The target is a DUF4390 domain-containing protein from Pseudomonadota.

Target sequence: MLRRAFILLLAAALTAWGGPAGADALDGVLEVRSAYIHVDKGVFLLNARIEYPINPMIHDALKDGVTLSFDLEARVDRPRRFWFDATVVNLTLRRELSYHAVSDRYVVREVRSGKQESFATLAEALEYLGRVDDWPILVEPQLGSGSYRISVRAGIRRGRLPASLRALLFWTDDWHRVSEWYSWSLPV

Starting minibinder: IFQELKNHFDIYIKHMKKQGLSLDEAEKIYEKYIEKAKAGDEPPEDVLNNYIQEMNELIVKLLNQ

A model of the two together, with the target as the first chain:
Amino acid sequence: MLRRAFILLLAAALTAWGGPAGADALDGVLEVRSAYIHVDKGVFLLNARIEYPINPMIHDALKDGVTLSFDLEARVDRPRRFWFDATVVNLTLRRELSYHAVSDRYVVREVRSGKQESFATLAEALEYLGRVDDWPILVEPQLGSGSYRISVRAGIRRGRLPASLRALLFWTDDWHRVSEWYSWSLPV
Amino acid sequence: IFQELKNHFDIYIKHMKKQGLSLDEAEKIYEKYIEKAKAGDEPPEDVLNNYIQEMNELIVKLLNQ
Repeated sequence: MLRRAFILLLAAALTAWGGPAGADALDGVLEVRSAYIHVDKGVFLLNARIEYPINPMIHDALKDGVTLSFDLEARVDRPRRFWFDATVVNLTLRRELSYHAVSDRYVVREVRSGKQESFATLAEALEYLGRVDDWPILVEPQLGSGSYRISVRAGIRRGRLPASLRALLFWTDDWHRVSEWYSWSLPV
Repeated sequence: IFQELKNHFDIYIKHMKKQGLSLDEAEKIYEKYIEKAKAGDEPPEDVLNNYIQEMNELIVKLLNQ
């Protein structure tokens, strides 16, 4: 009974009204509001402001032990007039958001480094995730002079599930949503 | 993958020498990721992504000392 009610609720969160891509489970604004490059001592530092959706399904999934992955993809391309664009770098900053019931805290973990921050509310955690400051994406010698295309895209996907949910949900599609690309040209 | 790690290493070393930074940690990071690539336990794209990010972070750390 509770399993079936939970499956229906989670399936609605995951399967979306129109398809397995799960866009409705992540309803709300997902958008890179702004992004820019700051160069400091030959290091190209990405700064971005991202709006993440706040909806009850995200909150309920976290409270049920679902981990969410928040990915920020940055790509630098060198356009060629009469040839294919050359990708200089393509990096993903991966952060996970989880709810820790014992402390009643929302925890953001940077996957590669293991660095963590905790927050009292989901809104605070999402605001933190939406602020990327001075993320180093490349060093100056990787670029010759010219104009480069910088593209940034934010994404949310289902991360880890607790063992009890994995047994219930092995047949459901992962929910996953990405923003539009935020792109501009950077003269070097 | 191995050529890509080497190419990026040469870029990092060139930059670090220009900035007067110690190379010891960069060499250790390079060797670590060469071993990860040899092991083949991870997708090559993930190995390269983590390598680049770890090197960039090292360079920023050293520049701020």

All structures and changes in binding described here were computed, not measured.

The first candidate carried I11D in the binder's first helix, where Ile11 had rested against the target's Pro141 and Gln142. This replacement was predicted to improve binding and was kept. Asp11 touched the same residues, while the binder's His8 gained a hydrogen bond to Gln142 and its Lys18 a salt bridge to the target's Glu140. The benefit may have come through these neighbours.

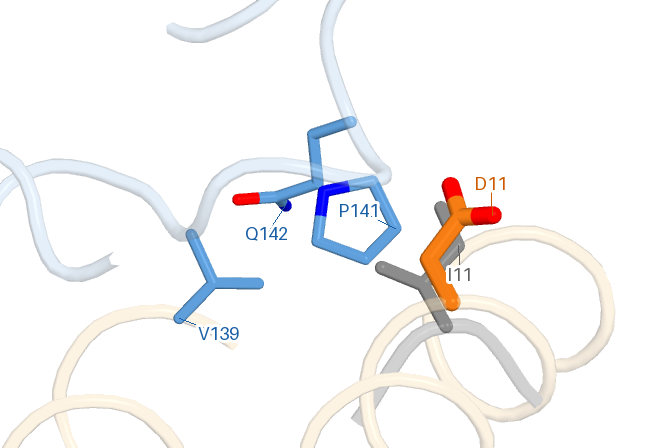
I11D near the target's Val139, Pro141 and Gln142, with the old side chain gray, the new one orange and target residues blue. In every panel, a dashed line is a polar contact in that particular model; some don't hold up in repeat predictions, and the text doesn't count them.

In the third helix, Q53I replaced a glutamine that touched the target's Leu91 and Arg112 and hydrogen-bonded to the Thr92 backbone. It was expected to enhance affinity, and joined I11D in the best design so far. Ile53 gave up the hydrogen bond but packed against Leu91, Arg112 and Trp135, suggesting that this largely greasy patch preferred a hydrophobic partner.

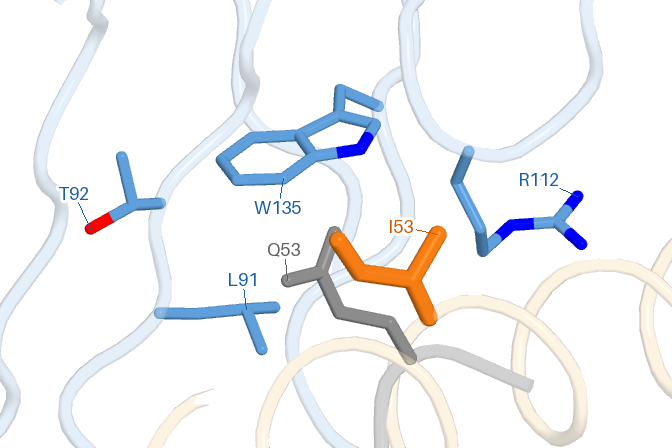
Q53I with the target's Leu91, Thr92, Arg112 and Trp135.

Q19E altered a first-helix glutamine that only grazed the target's Lys41. Predicted binding was essentially unchanged, so Gln19 stayed. Glu19 was just as peripheral and formed no salt bridge, despite its complementary charge.

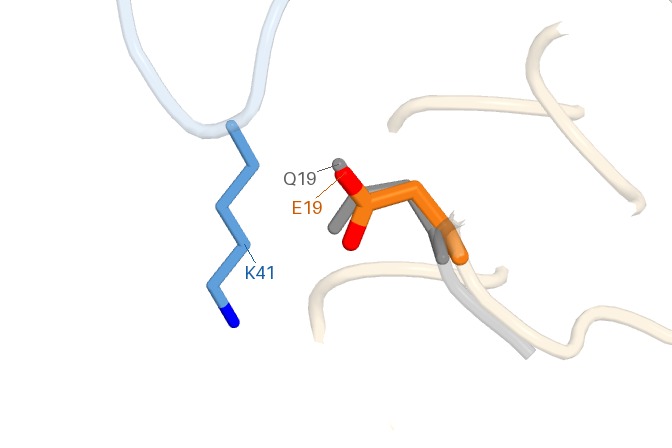
Q19E beside the target's Lys41.

The binder's Lys14, which leaned on the target's Pro141, was changed by K14I. No real shift in affinity was expected, and the replacement was left out. Ile14 made the same contact, which the hydrocarbon stem of lysine apparently supplied equally well.

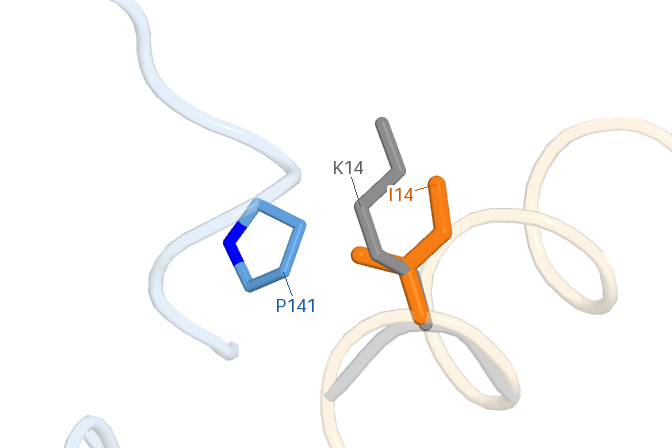
K14I beside the target's Pro141.

Near the end of the third helix, L63S replaced a leucine that packed against the target's Lys41 and hydrogen-bonded to it through its own backbone. Binding was predicted to stay about level, and Leu63 was retained. Ser63 preserved the backbone bond but not the packing, and the binder's His15 lost its bond to the Lys41 backbone. Neither loss seemed to matter much.

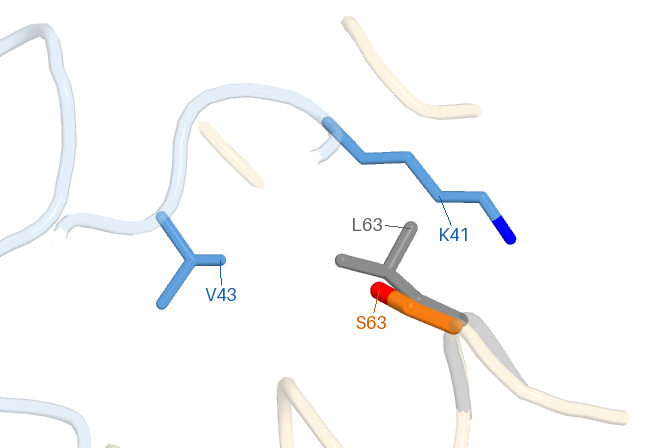
L63S with the target's Lys41 and Val43.

H15F addressed that histidine, which also lay against the target's Gly42, Val139 and Pro141. Expected affinity hardly moved, leaving the best design so far as it was. Phe15 could not form the hydrogen bond, but kept the packing and added Glu140, while the binder's Asp11 and Lys14 left Pro141. Gains and losses may have cancelled.

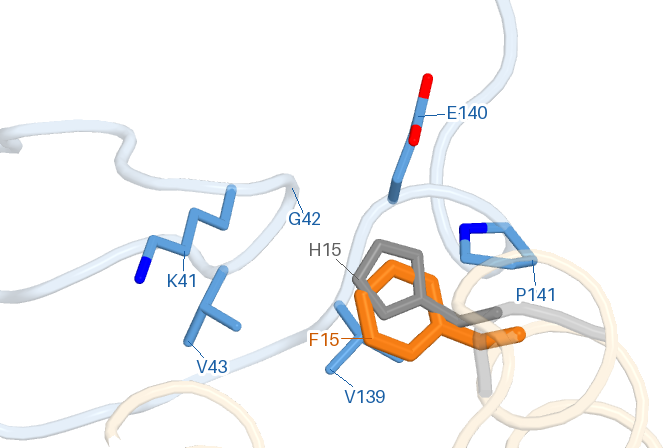
H15F among the target's Lys41, Gly42, Val139, Glu140 and Pro141.

The next candidate, I53T, revisited the isoleucine lying against the target's Leu91, Arg112 and Trp135. It was predicted to impair binding and was set aside. Thr53 reached only Arg112. Threonine is branched like isoleucine but smaller and more polar, so it probably left the hydrophobic patch uncovered.

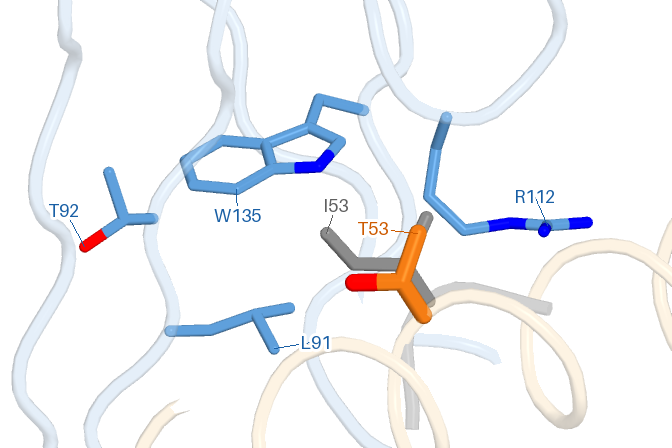
I53T with the target's Leu91, Thr92, Arg112 and Trp135.

The binder's Glu57 formed a salt bridge with the target's Arg112, but also sat near the like-charged Glu110. Replacing it through E57V was expected to reduce affinity, so the glutamate remained. Val57 merely brushed Arg112 and Pro136, and the binder's His8 and Asp11 lost their contacts. The salt bridge was probably worth more than any relief from repulsion.

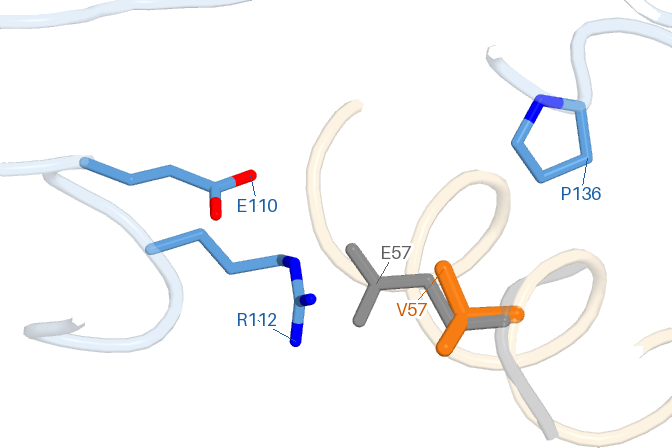
E57V with the target's Glu110, Arg112 and Pro136.

Q19K returned to the glutamine at the fringe of the target's Lys41. The prediction was for impaired binding, and the candidate was dropped. Lys19 made little contact itself, yet the binder's His8 and Asp11 came away from the target. Since glutamate had been tolerated here, repulsion between the two lysines was a plausible cause.

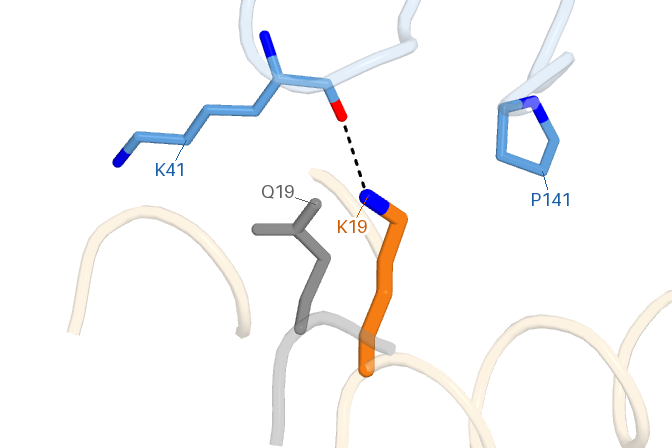
Q19K near the target's Lys41 and Pro141.

N50Q lengthened a third-helix asparagine that packed against the target's Arg112. This was expected to reduce affinity sharply and was not adopted. Gln50 found no stable contact, and the binder's Asn49 stopped packing on the target's Thr92. With the amide chemistry unchanged, the shorter side chain seemed to be the better fit.

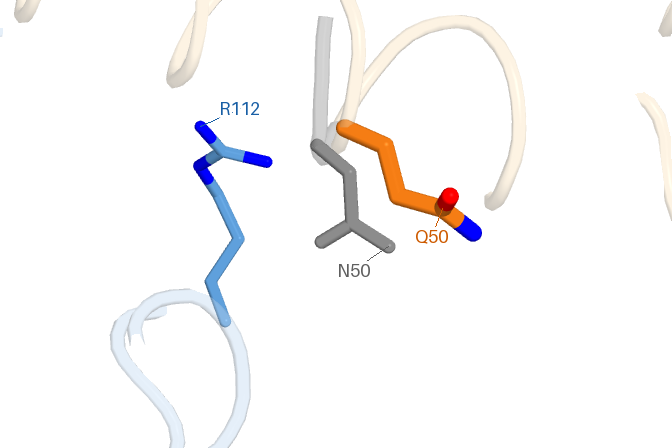
N50Q beside the target's Arg112.

With H8G, the binder gave up the histidine that hydrogen-bonded to the target's Gln142. Binding was predicted to be severely impaired, and His8 was kept. Gly8 made no lasting contact, and the binder's Asp11 and Lys14 lost theirs too. Glycine both removes the side chain and tends to destabilize helices, and either could have contributed.

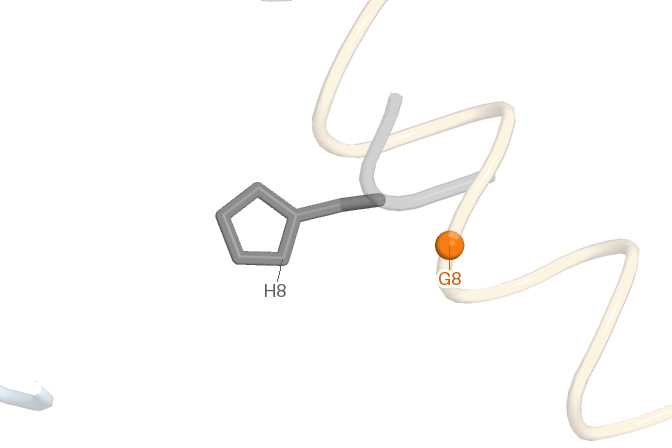
H8G, with the old binder laid onto the new pose and no target residue close enough to be drawn.

E54W put tryptophan in place of a glutamate that both packed against and formed a salt bridge with the target's Arg112. A large reduction in affinity was expected, so the replacement was discarded. No reliable bound arrangement emerged, leaving the new contacts unknown. Losing the charge pair and adding a bulky ring were both possible causes.

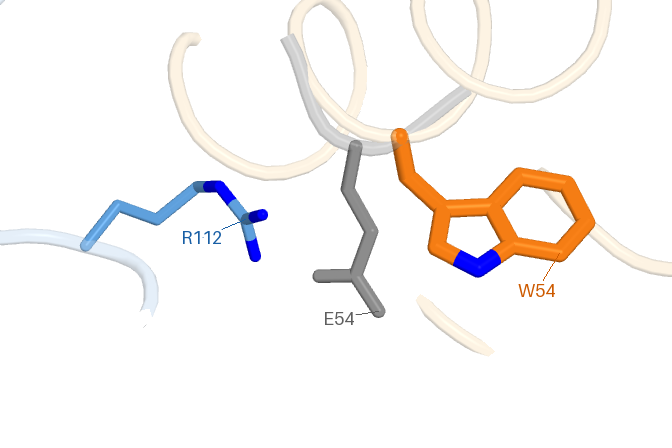
E54W beside the target's Arg112, with the variant laid onto the earlier design's pose.

In the same helix, I52Q replaced an isoleucine touching the target's Val89 and Leu91. The candidate was predicted to improve binding and became the best design so far, alongside the inherited I11D and Q53I. Gln52 touched only Leu91 and made no new hydrogen bond, so the contacts did not explain the gain.

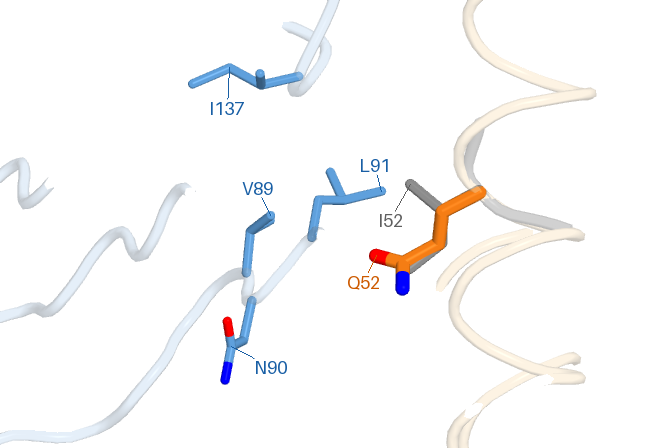
I52Q with the target's Val89, Asn90, Leu91 and Ile137.

L63R tested another side chain in place of the leucine bound to the target's Lys41. It was expected to reduce affinity and was not carried forward. Arg63 touched the target's Asp40, Lys41 and Val43, with a salt bridge to Asp40 and a hydrogen bond to its backbone. However, the backbone bond from position 63 to Lys41 disappeared, as did the bond from the binder's His15. The tolerated serine had lost only the latter, suggesting that the backbone bond mattered more than the added contacts.

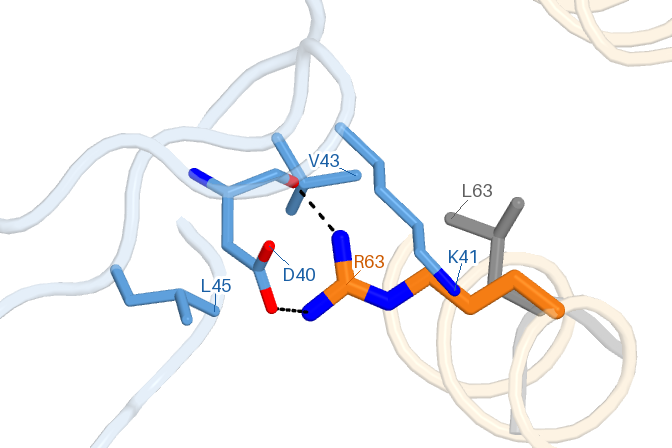
L63R with the target's Asp40, Lys41, Val43 and Leu45.

K18R exchanged the binder lysine paired with the target's Glu140 for another positive residue. Because it was predicted to impair binding, Lys18 stayed. Arg18 made no salt bridge and scarcely reached Pro141. The binder's His8 and Asp11 also let go of Gln142, and its Asn56 lost a hydrogen bond to the target's Ile137 backbone. Side-chain shape appeared to matter as well as charge.

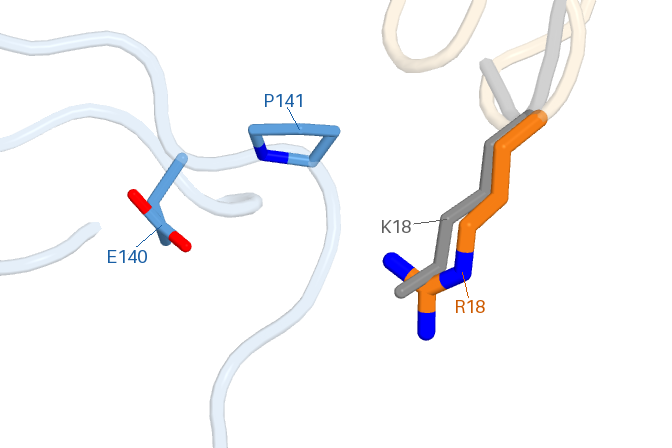
K18R with the target's Glu140 and Pro141.

Y12Q replaced the first-helix tyrosine resting on the target's Val139. Affinity was expected to fall steeply, and the replacement was rejected. Gln12 had no stable partner, and the binder's His8 and Asp11 lost their contacts. The aromatic ring probably covered the valine and helped seat the helix in a way that a flexible polar chain could not.

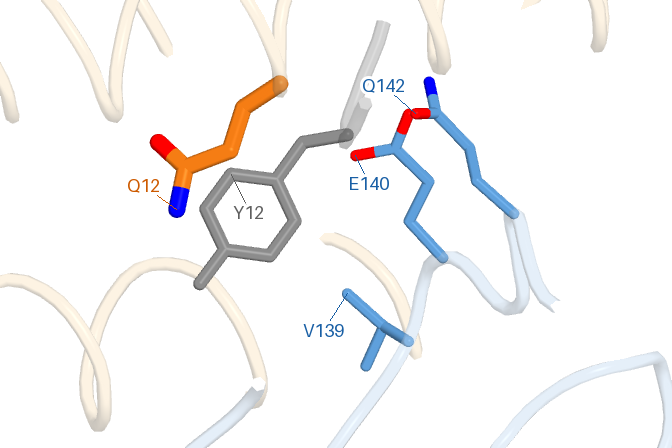
Y12Q with the target's Val139, Glu140 and Gln142.

The best design overall carried I11D+Q53I+I52Q. It was predicted to bind far better than the starting minibinder, with a confidently modelled interface.

Final sequence: IFQELKNHFDDYIKHMKKQGLSLDEAEKIYEKYIEKAKAGDEPPEDVLNNYQIEMNELIVKLLNQ

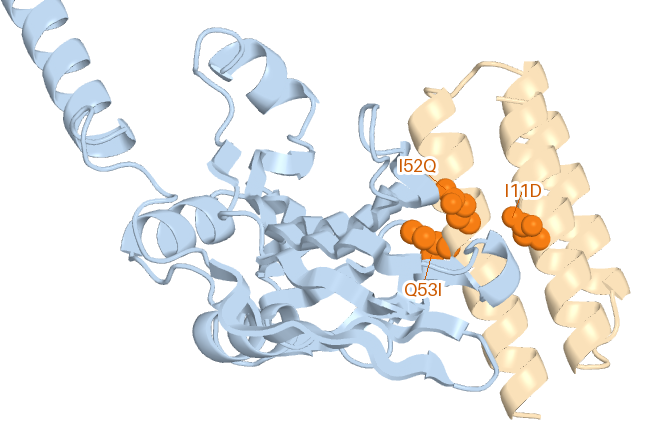
The final complex, with the target pale blue, the binder pale orange and the side chains that differ from the start shown as orange spheres.

The predictions favor a binder that holds this target with two helices. On the first, they favor aromatic Tyr12 over the target's Val139, His8 bonded to Gln142, Lys18 paired with Glu140, and aspartate over isoleucine at position 11. On the third, they favor hydrophobic Ile53 against the target's Leu91 and Trp135, glutamine at 52, and short Asn50 with acidic Glu54 and Glu57 around the target's Arg112. The binder's Asp46 paired with the target's Arg94, and its Asn49 and Asn56 bonded to the target's backbone, though these positions were never varied.

Binder positions 14, 15, 19 and 63 each tolerated a replacement without predicted gain, but lysine at 19 and arginine at 63 were disfavored. The predictions argue most strongly against glycine at 8, glutamine at 12 or 50, and tryptophan at 54. They also discourage threonine at 53, valine at 57 and even the seemingly conservative arginine at 18.